A nanobody against a DUF2624 domain-containing protein

An isoleucine at the very start of the target's first helix stands out at this site, because the starting nanobody meets it with its framework, CDR2 and CDR3. The target is a DUF2624 domain-containing protein from Bacillaceae, possibly just one domain of it.

Target sequence: MKIVQQIVNKKVNNITPKELLKYSKQYNIPITDQQAHTLVSVIRQQPVNIYNLEERRNLIKQIAQVTDRETARRVNELFQQLM

Starting nanobody: QVQLVESGGGLVQAGGSLRLSCAASGRTSSIFLVGWFRQAPGKEREIVGAIIISLGATYYADSVRGRVTISRDYAQNTVYLQMNSLKPEDTAVYYCAATNKTNANAVSGAEDFEYWGQGTQVTVSS

A model of the two together, with the target as the first chain:
């Protein structure tokens, strides 16, 4: 059992727009309220295991599409710090 | 260089509630993950749950799911374990533990935690 993996995947897959906006401010990765709601909708449609490379890459691509490449790159850096 | 002290244990009747505290001192800013463990007589130490301090995100073992909540108080450097609907099988010494490790593959059980409290006894009578 991987304790940290279970915690992180659960948080990502159950994240709310309010929580996502909170983390965006905490890590200085600004996103709009509309972007937060869109990203949450994307995640709810297909839950992700961010420790699976293909699934993580797909999520990062979707983040880039909803926001921009720089935001997606910075989110990917945060995920890498958990690995 | 991190010290952990549990408190709040005691005797409680089945169906009751109890709140355990884990007070941290020393270099607490480096703590990444705090876990609650328990050990009943003759059994191996088992995880009850854990919290990633910076995220407030939690994990709970299946045996206690729905009956426990872990929370944190940054100002007091304290992590809490709220236990509800207690059963005699919850009788154990409860330990808090902490680690600075952030590598997700390196934290799988008790052996991966560097700092441990002395433990606090919880006894649930029927």
């Amino acid at each position: 059992m991987k304790i940290v993996q279970q915690i992180v995947n659960k948080k990502v897959n159950n994240i709310t727009p309010k929580e996502l906006l909170k983390y965006s401010k905490q890590y200085n990765i600004p996103i709009t309220d509309q972007q937060a709601h869109t990203l949450v909708s994307v995640i709810r449609q297909q839950p992700v295991n961010i420790y699976n490379l293909e699934e993580r890459r797909n999520l990062i691509k979707q983040i880039a599409q909803v926001t921009d490449r720089e935001t997606a790159r910075r989110v990917n850096e945060l995920f890498q710090q958990l690995m | 260089q991190v010290q952990l002290v549990e408190s709040g244990g005691g005797l409680v009747q089945a169906g009751g509630s109890l709140r355990l505290s884990c007070a941290a001192s020393g270099r607490t800013s480096s703590i990444f993950l705090v876990g609650w463990f328990r050990q009943a007589p003759g059994k191996e130490r088992e995880i009850v749950g854990a919290i990633i301090i910076s995220l407030g995100a939690t994990y709970y073992a299946d045996s206690v799911r729905g009956r426990v909540t872990i929370s944190r108080d940054y100002a007091q450097n304290t992590v809490y374990l709220q236990m509800n609907s207690l059963k005699p099988e919850d009788t154990a010494v409860y330990y808090c533990a902490a680690t600075n490790k952030t590598n997700a593959n390196a934290v799988s059980g008790a052996e991966d935690f560097e700092y441990w409290g002395q433990g606090t006894q919880v006894t649930v009578s029927s």

Numbering is sequential along each chain and follows no antibody scheme. The isoleucine is the target's I3. Near it lie the target's V4, Q6, I7, K10 and K11, and the site extends to Y23, Q26, Y27, Y51, L82 and M83. All structures and binding outcomes here are computational estimates, and none has been measured. Each candidate carries one nanobody mutation and is compared with the current lead, which at first is the starting design.

1. Does the candidate with T to P at position 58 hold on to the target more tightly? Seemingly not; its predicted grip stays similar, and the current lead stands. The binder's T58, in CDR2, only grazes the target's I7, and proline does likewise. Proline removes a hydroxyl and constrains the backbone, but neither change appears to matter much here.

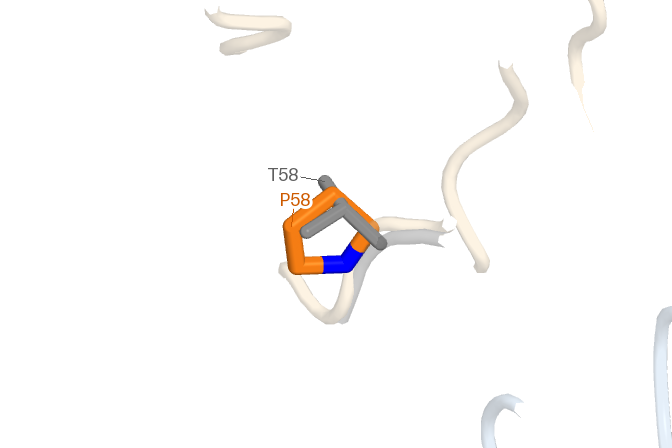
T to P at position 58, with the old side chain gray and the new one orange; target residues are blue in these close-ups, though none is near enough to be drawn here. Throughout, dashed lines are the polar contacts of just the one model drawn; only those that persist from model to model count as bonds in the text.

2. What is the verdict on S to R at position 54: tighter, looser or the same? Looser, by prediction, so serine stays. This CDR2 residue makes a backbone hydrogen bond to the target's Q26, whereas arginine merely brushes Q26 and Y27. The binder's F32 also loses the target's L82, and its Y59 loses M1. The long, charged side chain probably keeps the loop from settling close.

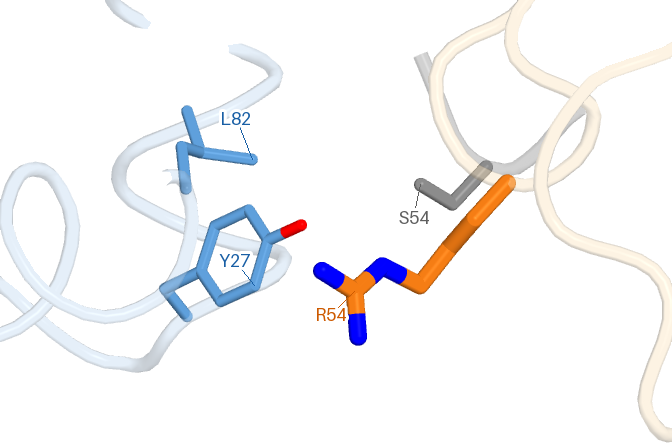
S to R at position 54, with the target's Y27 and L82.

3. After A to M at position 104, does predicted binding go down? Yes, it goes down, and the mutation is dropped. The CDR3 alanine nestles against the target's V4 and Y51. Methionine keeps Y51 but exchanges V4 for the polar Q5, which suggests that the longer side chain does not fit where the methyl group sits.

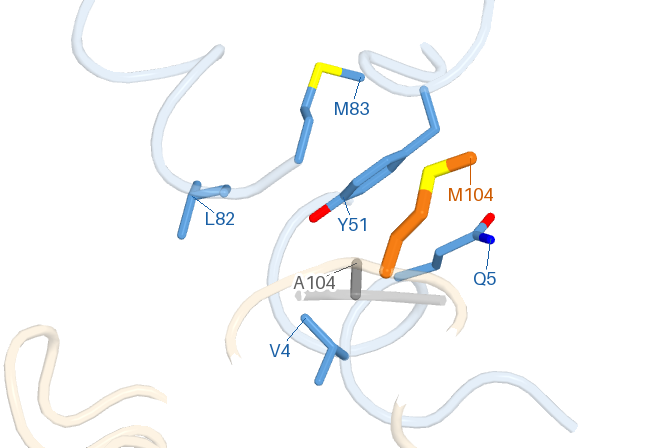
A to M at position 104, with the target's V4, Q5, Y51, L82 and M83.

4. Does N to R at position 105 give a firmer hold? Seemingly not; the modelled grip is about the same, and asparagine stays. In CDR3, it hydrogen-bonds to the target's Q5 and makes a backbone hydrogen bond to K2. Arginine only skims K2, Q5 and M83. Since the bonds vanish at no clear cost, they probably contribute little.

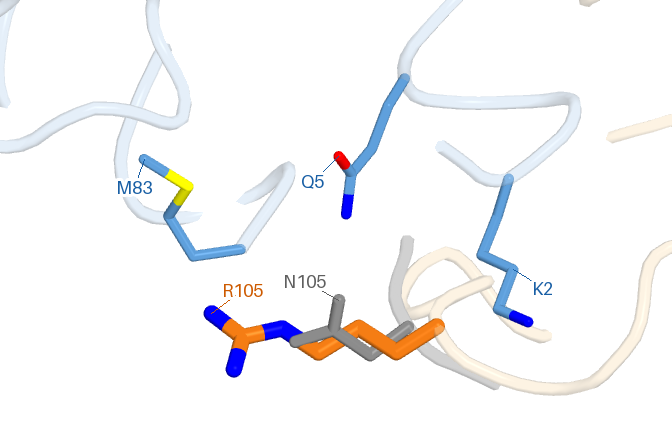
N to R at position 105, with the target's K2, Q5 and M83.

5. Is binding tighter, looser or the same with A to I at position 57? Far looser, as computed, and the candidate is set aside. The CDR2 alanine rests against the target's K11, while the isoleucine candidate yields no reliable bound arrangement. There are thus no new contacts to read, but a branched side chain may simply be too large for this spot.

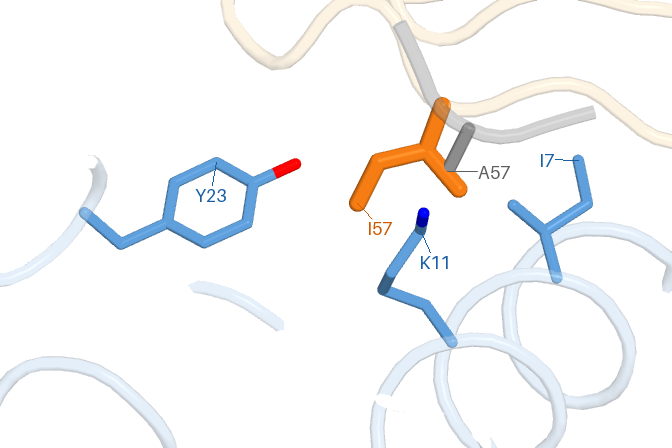
A to I at position 57, with the target's I7, K11 and Y23.

6. Does binding drop after F to N at position 113? No, it is predicted to stay level, and phenylalanine is retained. Neither residue makes lasting contact with the target from this CDR3 position. Elsewhere, the binder's Y59 loses the target's M1, and its A104 and V107 lose V4. The complex at this stage appears to tolerate those losses.

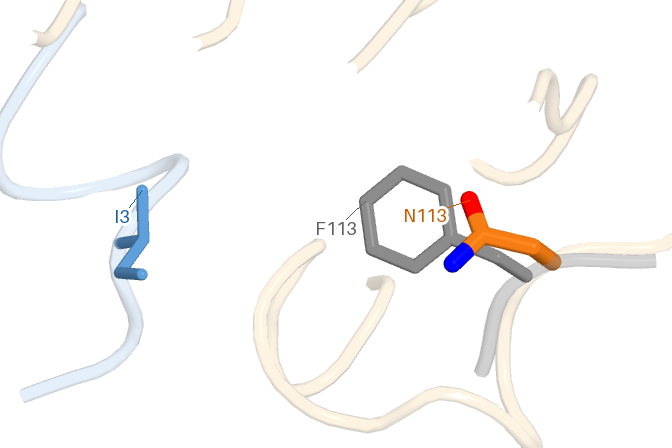
F to N at position 113, with the target's I3.

7. Does the candidate with L to Y at position 55 grip more tightly? Seemingly not; its predicted grip loosens greatly, so leucine remains. This CDR2 leucine lies against the target's Y23 and also makes a backbone hydrogen bond to it. With tyrosine, no dependable placement on the target emerges. A rigid ring tipped with a hydroxyl may not fit the space that leucine fills.

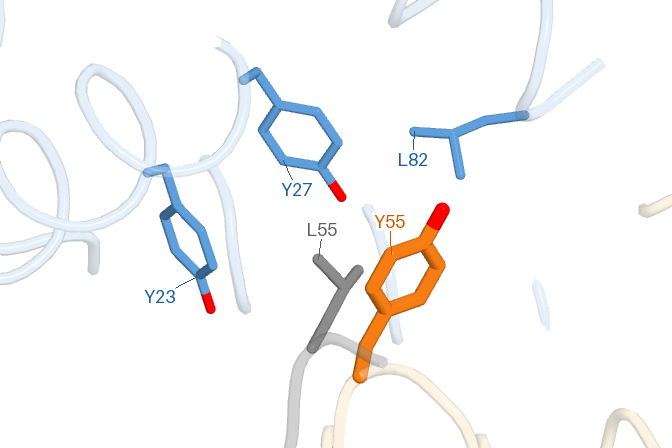
L to Y at position 55, with the target's Y23, Y27 and L82.

8. What is the verdict on N to L at position 103? Looser in the model, and it is not kept. Both side chains make only glancing contact from CDR3 with the target's M83, so the added hydrophobicity finds no new partner. Meanwhile the binder's L55 stops leaning on the target's Y23, and its Y59 loses M1. The local contacts do not explain these distant changes.

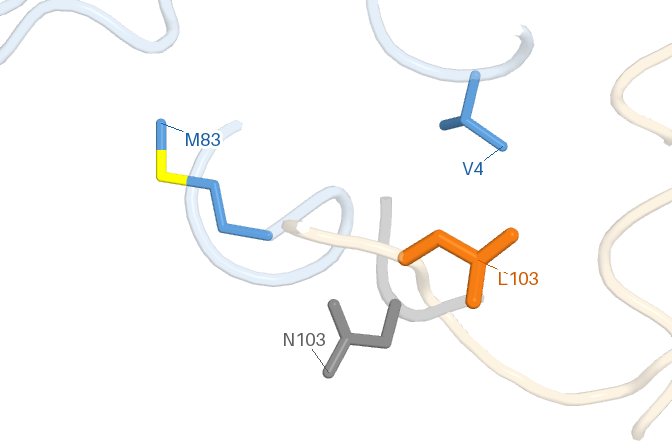
N to L at position 103, with the target's V4 and M83.

9. After L to F at position 55, does predicted binding fall? Yes, it falls, and leucine again stays. Phenylalanine reaches the target's L82 but gives up both the side-chain contact and the backbone hydrogen bond with Y23. The binder's S54 loses its bond to Q26, and its Y59 loses M1. Together with the tyrosine result, this suggests that an aromatic ring disturbs the seating of CDR2, even without a hydroxyl.

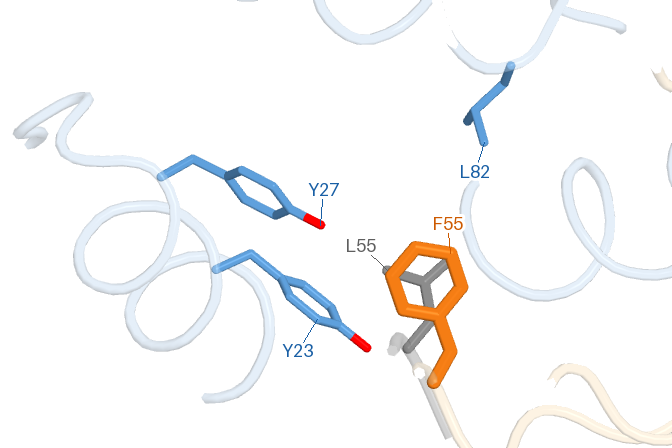
L to F at position 55, with the target's Y23, Y27 and L82.

10. Does S to R at position 108 strengthen the hold? Seemingly not; the computed grip stays similar, and the current lead is unchanged. The CDR3 serine lightly touches the target's M1, K2 and I3, and arginine just reaches M1 and I3. There is probably room for a long side chain at this edge, but little for it to gain.

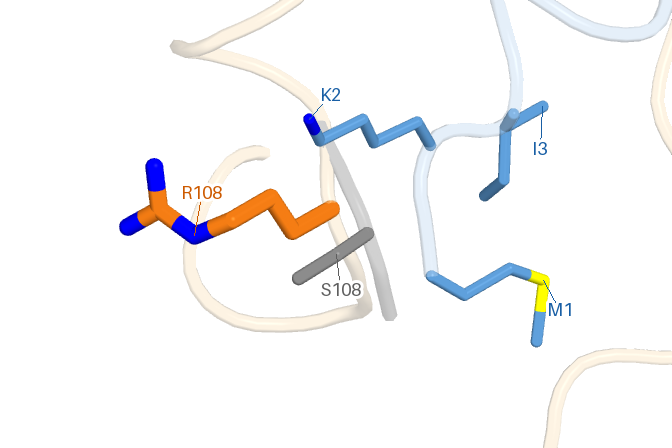
S to R at position 108, with the target's M1, K2 and I3.

11. Tighter, looser or the same: what does Y to D at position 59 give? Tighter predicted binding, and this candidate becomes the current lead. The CDR2 tyrosine spreads across the target's M1, I3, Q6 and I7. Aspartate gives up M1 and I3, stays against Q6 and I7, and adds a hydrogen bond to Q6 and a salt bridge with K10. A carboxylate matched to these polar neighbours appears to be worth more than the ring's broad coverage.

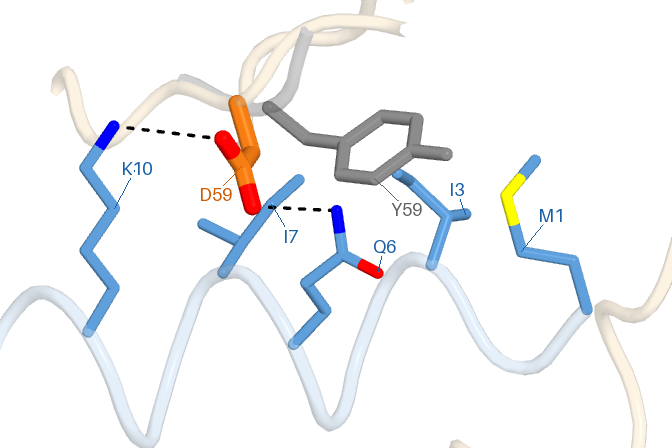
Y to D at position 59, with the target's M1, I3, Q6, I7 and K10.

12. Does binding decline after F to M at position 32? Yes, it is predicted to decline sharply, so phenylalanine stays. From CDR1, the ring presses on the target's V4 and L82, while methionine holds no consistent contact. Hydrogen bonds from the binder's S54 to Q26 and from its N105 to Q5 disappear as well. Hydrophobicity alone seems insufficient, and this patch probably needs the ring's breadth and rigidity.

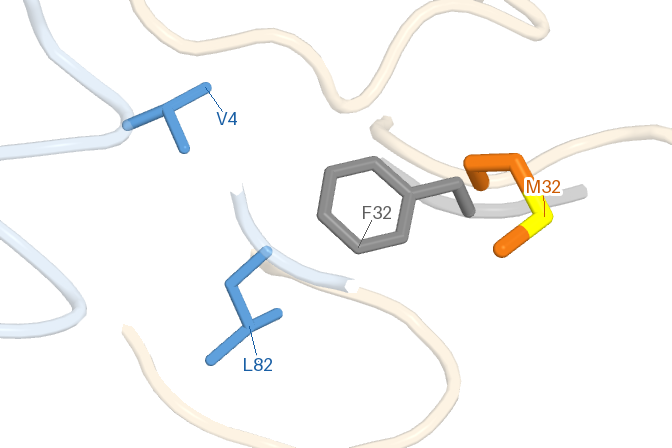
F to M at position 32, with the target's V4 and L82.

13. Does the candidate with D to V at position 59 hold on more tightly? Seemingly not; its modelled grip is much looser, and aspartate is kept. Valine retains the target's I7 but loses Q6 and the salt bridge with K10. Gains elsewhere, from the binder's L33 and V107 to the target's I3 and from its A104 to Q5, do not compensate. This supports the idea that aspartate helps through its polar pairing, beyond just being smaller than tyrosine.

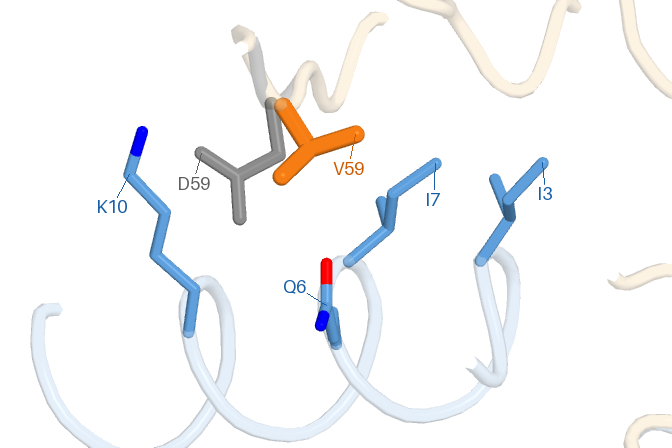
D to V at position 59, with the target's I3, Q6, I7 and K10.

14. What is the verdict on T to W at position 58? Tighter, by prediction, and tryptophan joins D59 in the current lead. Like threonine, it only grazes the target's I7 and K10. Elsewhere, the binder's A50 meets I3 and its Y60 gains a backbone hydrogen bond to Q6, while its N105 loses the bond to Q5. Any benefit is probably indirect, since the large ring's own contacts do not account for it.

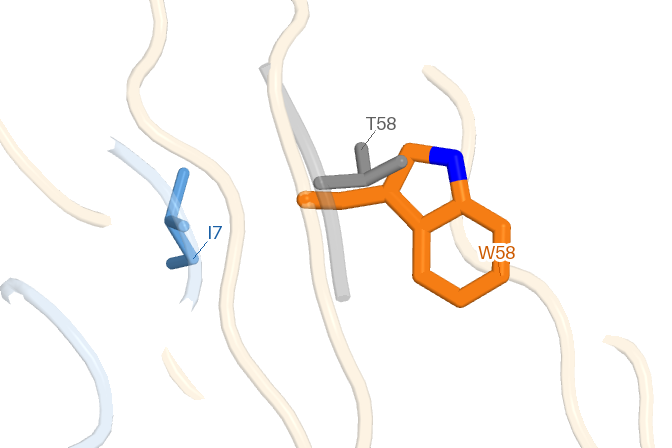
T to W at position 58, with the target's I7.

15. After N to L at position 105, does predicted binding go down? No, it stays level, and asparagine remains. By now asparagine only brushes the target's M83, whereas leucine settles against Y51 and M83 and pairs backbones with M83. The binder's A104 also bonds to M83, and its L55 and W58 gain K11 and K10. However, its F32 loses L82, A50 loses I3 and S54 loses Q26, so the gains and losses seem to cancel.

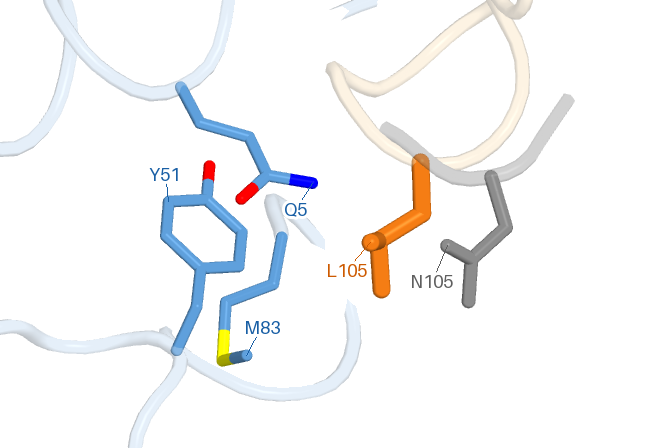
N to L at position 105, with the target's Q5, Y51 and M83.

16. Does T to V at position 99 make for a tighter hold? Seemingly yes; the computed grip tightens, and valine enters the current lead alongside W58 and D59. Neither side chain has a stable target contact from this CDR3 position, but the nanobody shifts on the target. Its L33 gains the target's I3, I52 gains V4 and L55 gains L82, while I47 leaves M1 and I3, and A50 leaves I3. Replacing a hydroxyl with a methyl may alter the nanobody's internal packing and so reposition its loops.

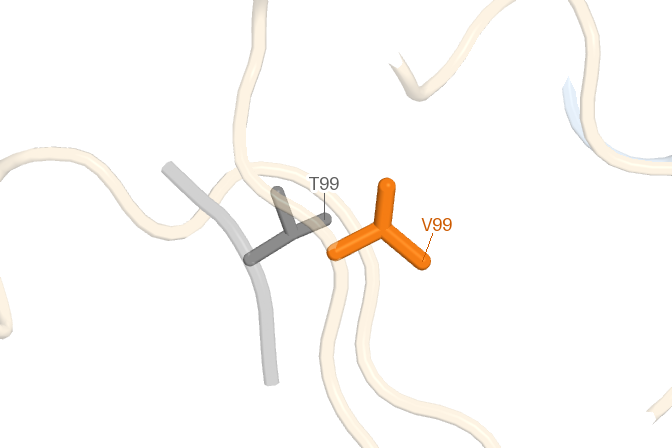
T to V at position 99, with no target residue near enough to be drawn.

17. Is binding tighter, looser or the same with F to L at position 113? Looser in the model, so phenylalanine stays. It now rests on the target's I3, a contact leucine does not maintain. The binder's I47 and A50 return to I3, L33 leaves it, I52 loses V4, and D59 trades close packing with K10 for Q6. Asparagine was tolerated here earlier, so the ring seems to matter only once it reaches the target.

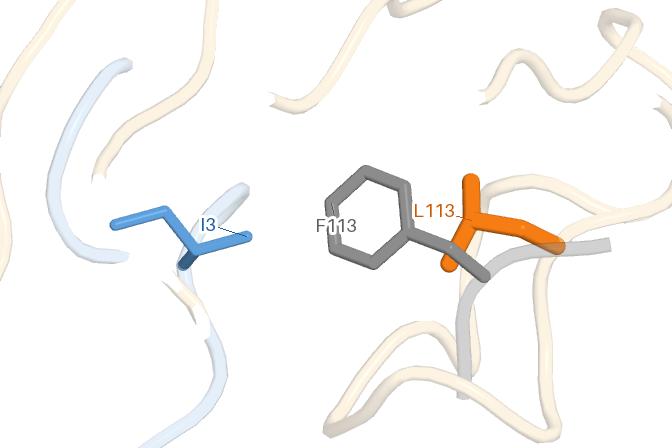
F to L at position 113, with the target's I3.

18. Does binding weaken after W to T at position 58? No, it is predicted to stay level, and the current lead keeps tryptophan. The ring only skims the target's I7, and threonine skims I7 and K10. The binder's R65 also comes near the like-charged K10, at no clear cost. Tryptophan's earlier advantage therefore seems to depend on context and is no longer evident with V99 present.

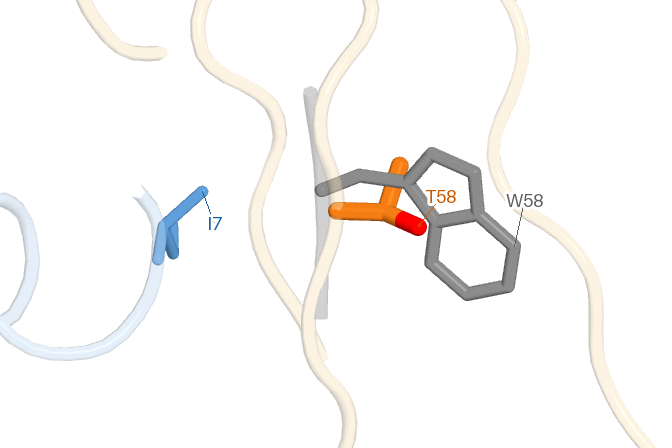
W to T at position 58, with the target's I7.

19. Does the candidate with L to D at position 33 grip more tightly? Seemingly not; its predicted grip loosens drastically, and it is discarded. The CDR1 leucine covers the target's I3 and V4, whereas aspartate makes no lasting contact and the nanobody shifts. The binder's I47 and A50 reach I3 and D59 reaches I7, but F32 loses V4, L55 loses Y27 and A57 loses K11. A charge is probably costly to bury against these nonpolar side chains.

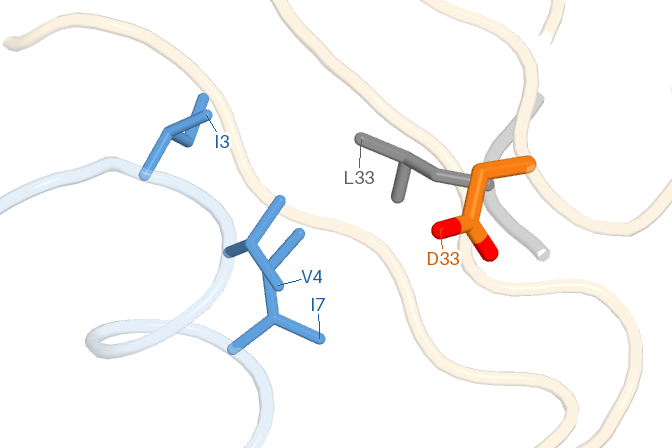
L to D at position 33, with the target's I3, V4 and I7.

The best design overall is candidate 16, which carries T to W at position 58, Y to D at position 59 and T to V at position 99. It is predicted to bind far better than the starting nanobody, and its interface is modelled with confidence.

Final nanobody: QVQLVESGGGLVQAGGSLRLSCAASGRTSSIFLVGWFRQAPGKEREIVGAIIISLGAWDYADSVRGRVTISRDYAQNTVYLQMNSLKPEDTAVYYCAAVNKTNANAVSGAEDFEYWGQGTQVTVSS

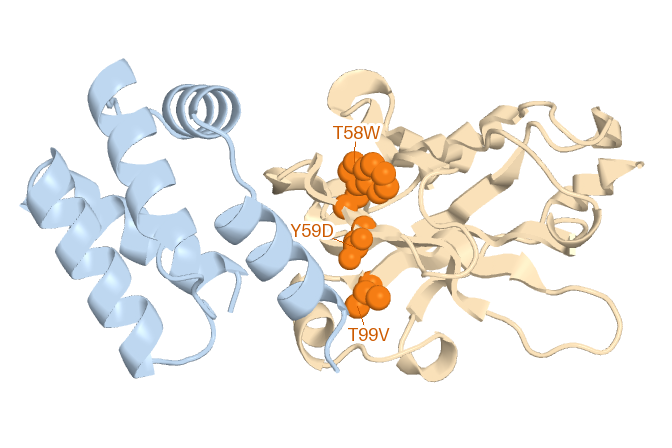
The whole final complex, with the target pale blue, the binder pale orange and the side chains that differ from the start shown as orange spheres.

So what does this target want? The predictions favor hydrophobic cover over its I3, V4, I7 and L82, supplied by the binder's aromatic F32 and F113 and aliphatic L33 and I52. They favor leucine at binder position 55, against the target's Y23, Y27 and L82, and an acidic residue at 59, paired with its Q6 and K10. Small side chains are preferred at binder positions 54 and 57, beside the target's Q26 and K11, and at 104. Valine at 99 appears to help indirectly, while 58, 105 and 108 are comparatively permissive.

The final model also has hydrogen bonds from the binder's K101 to the backbone of the target's Q81, from S108 to K2, and between the backbones of V107 and I3, though no candidate isolates their worth. The predictions argue against aromatic rings at binder position 55, bulk at 54, 57 or 104, leucine at 103, a negative charge at 33, and giving up the ring at 32, the carboxylate at 59 or, once it touches I3, the ring at 113.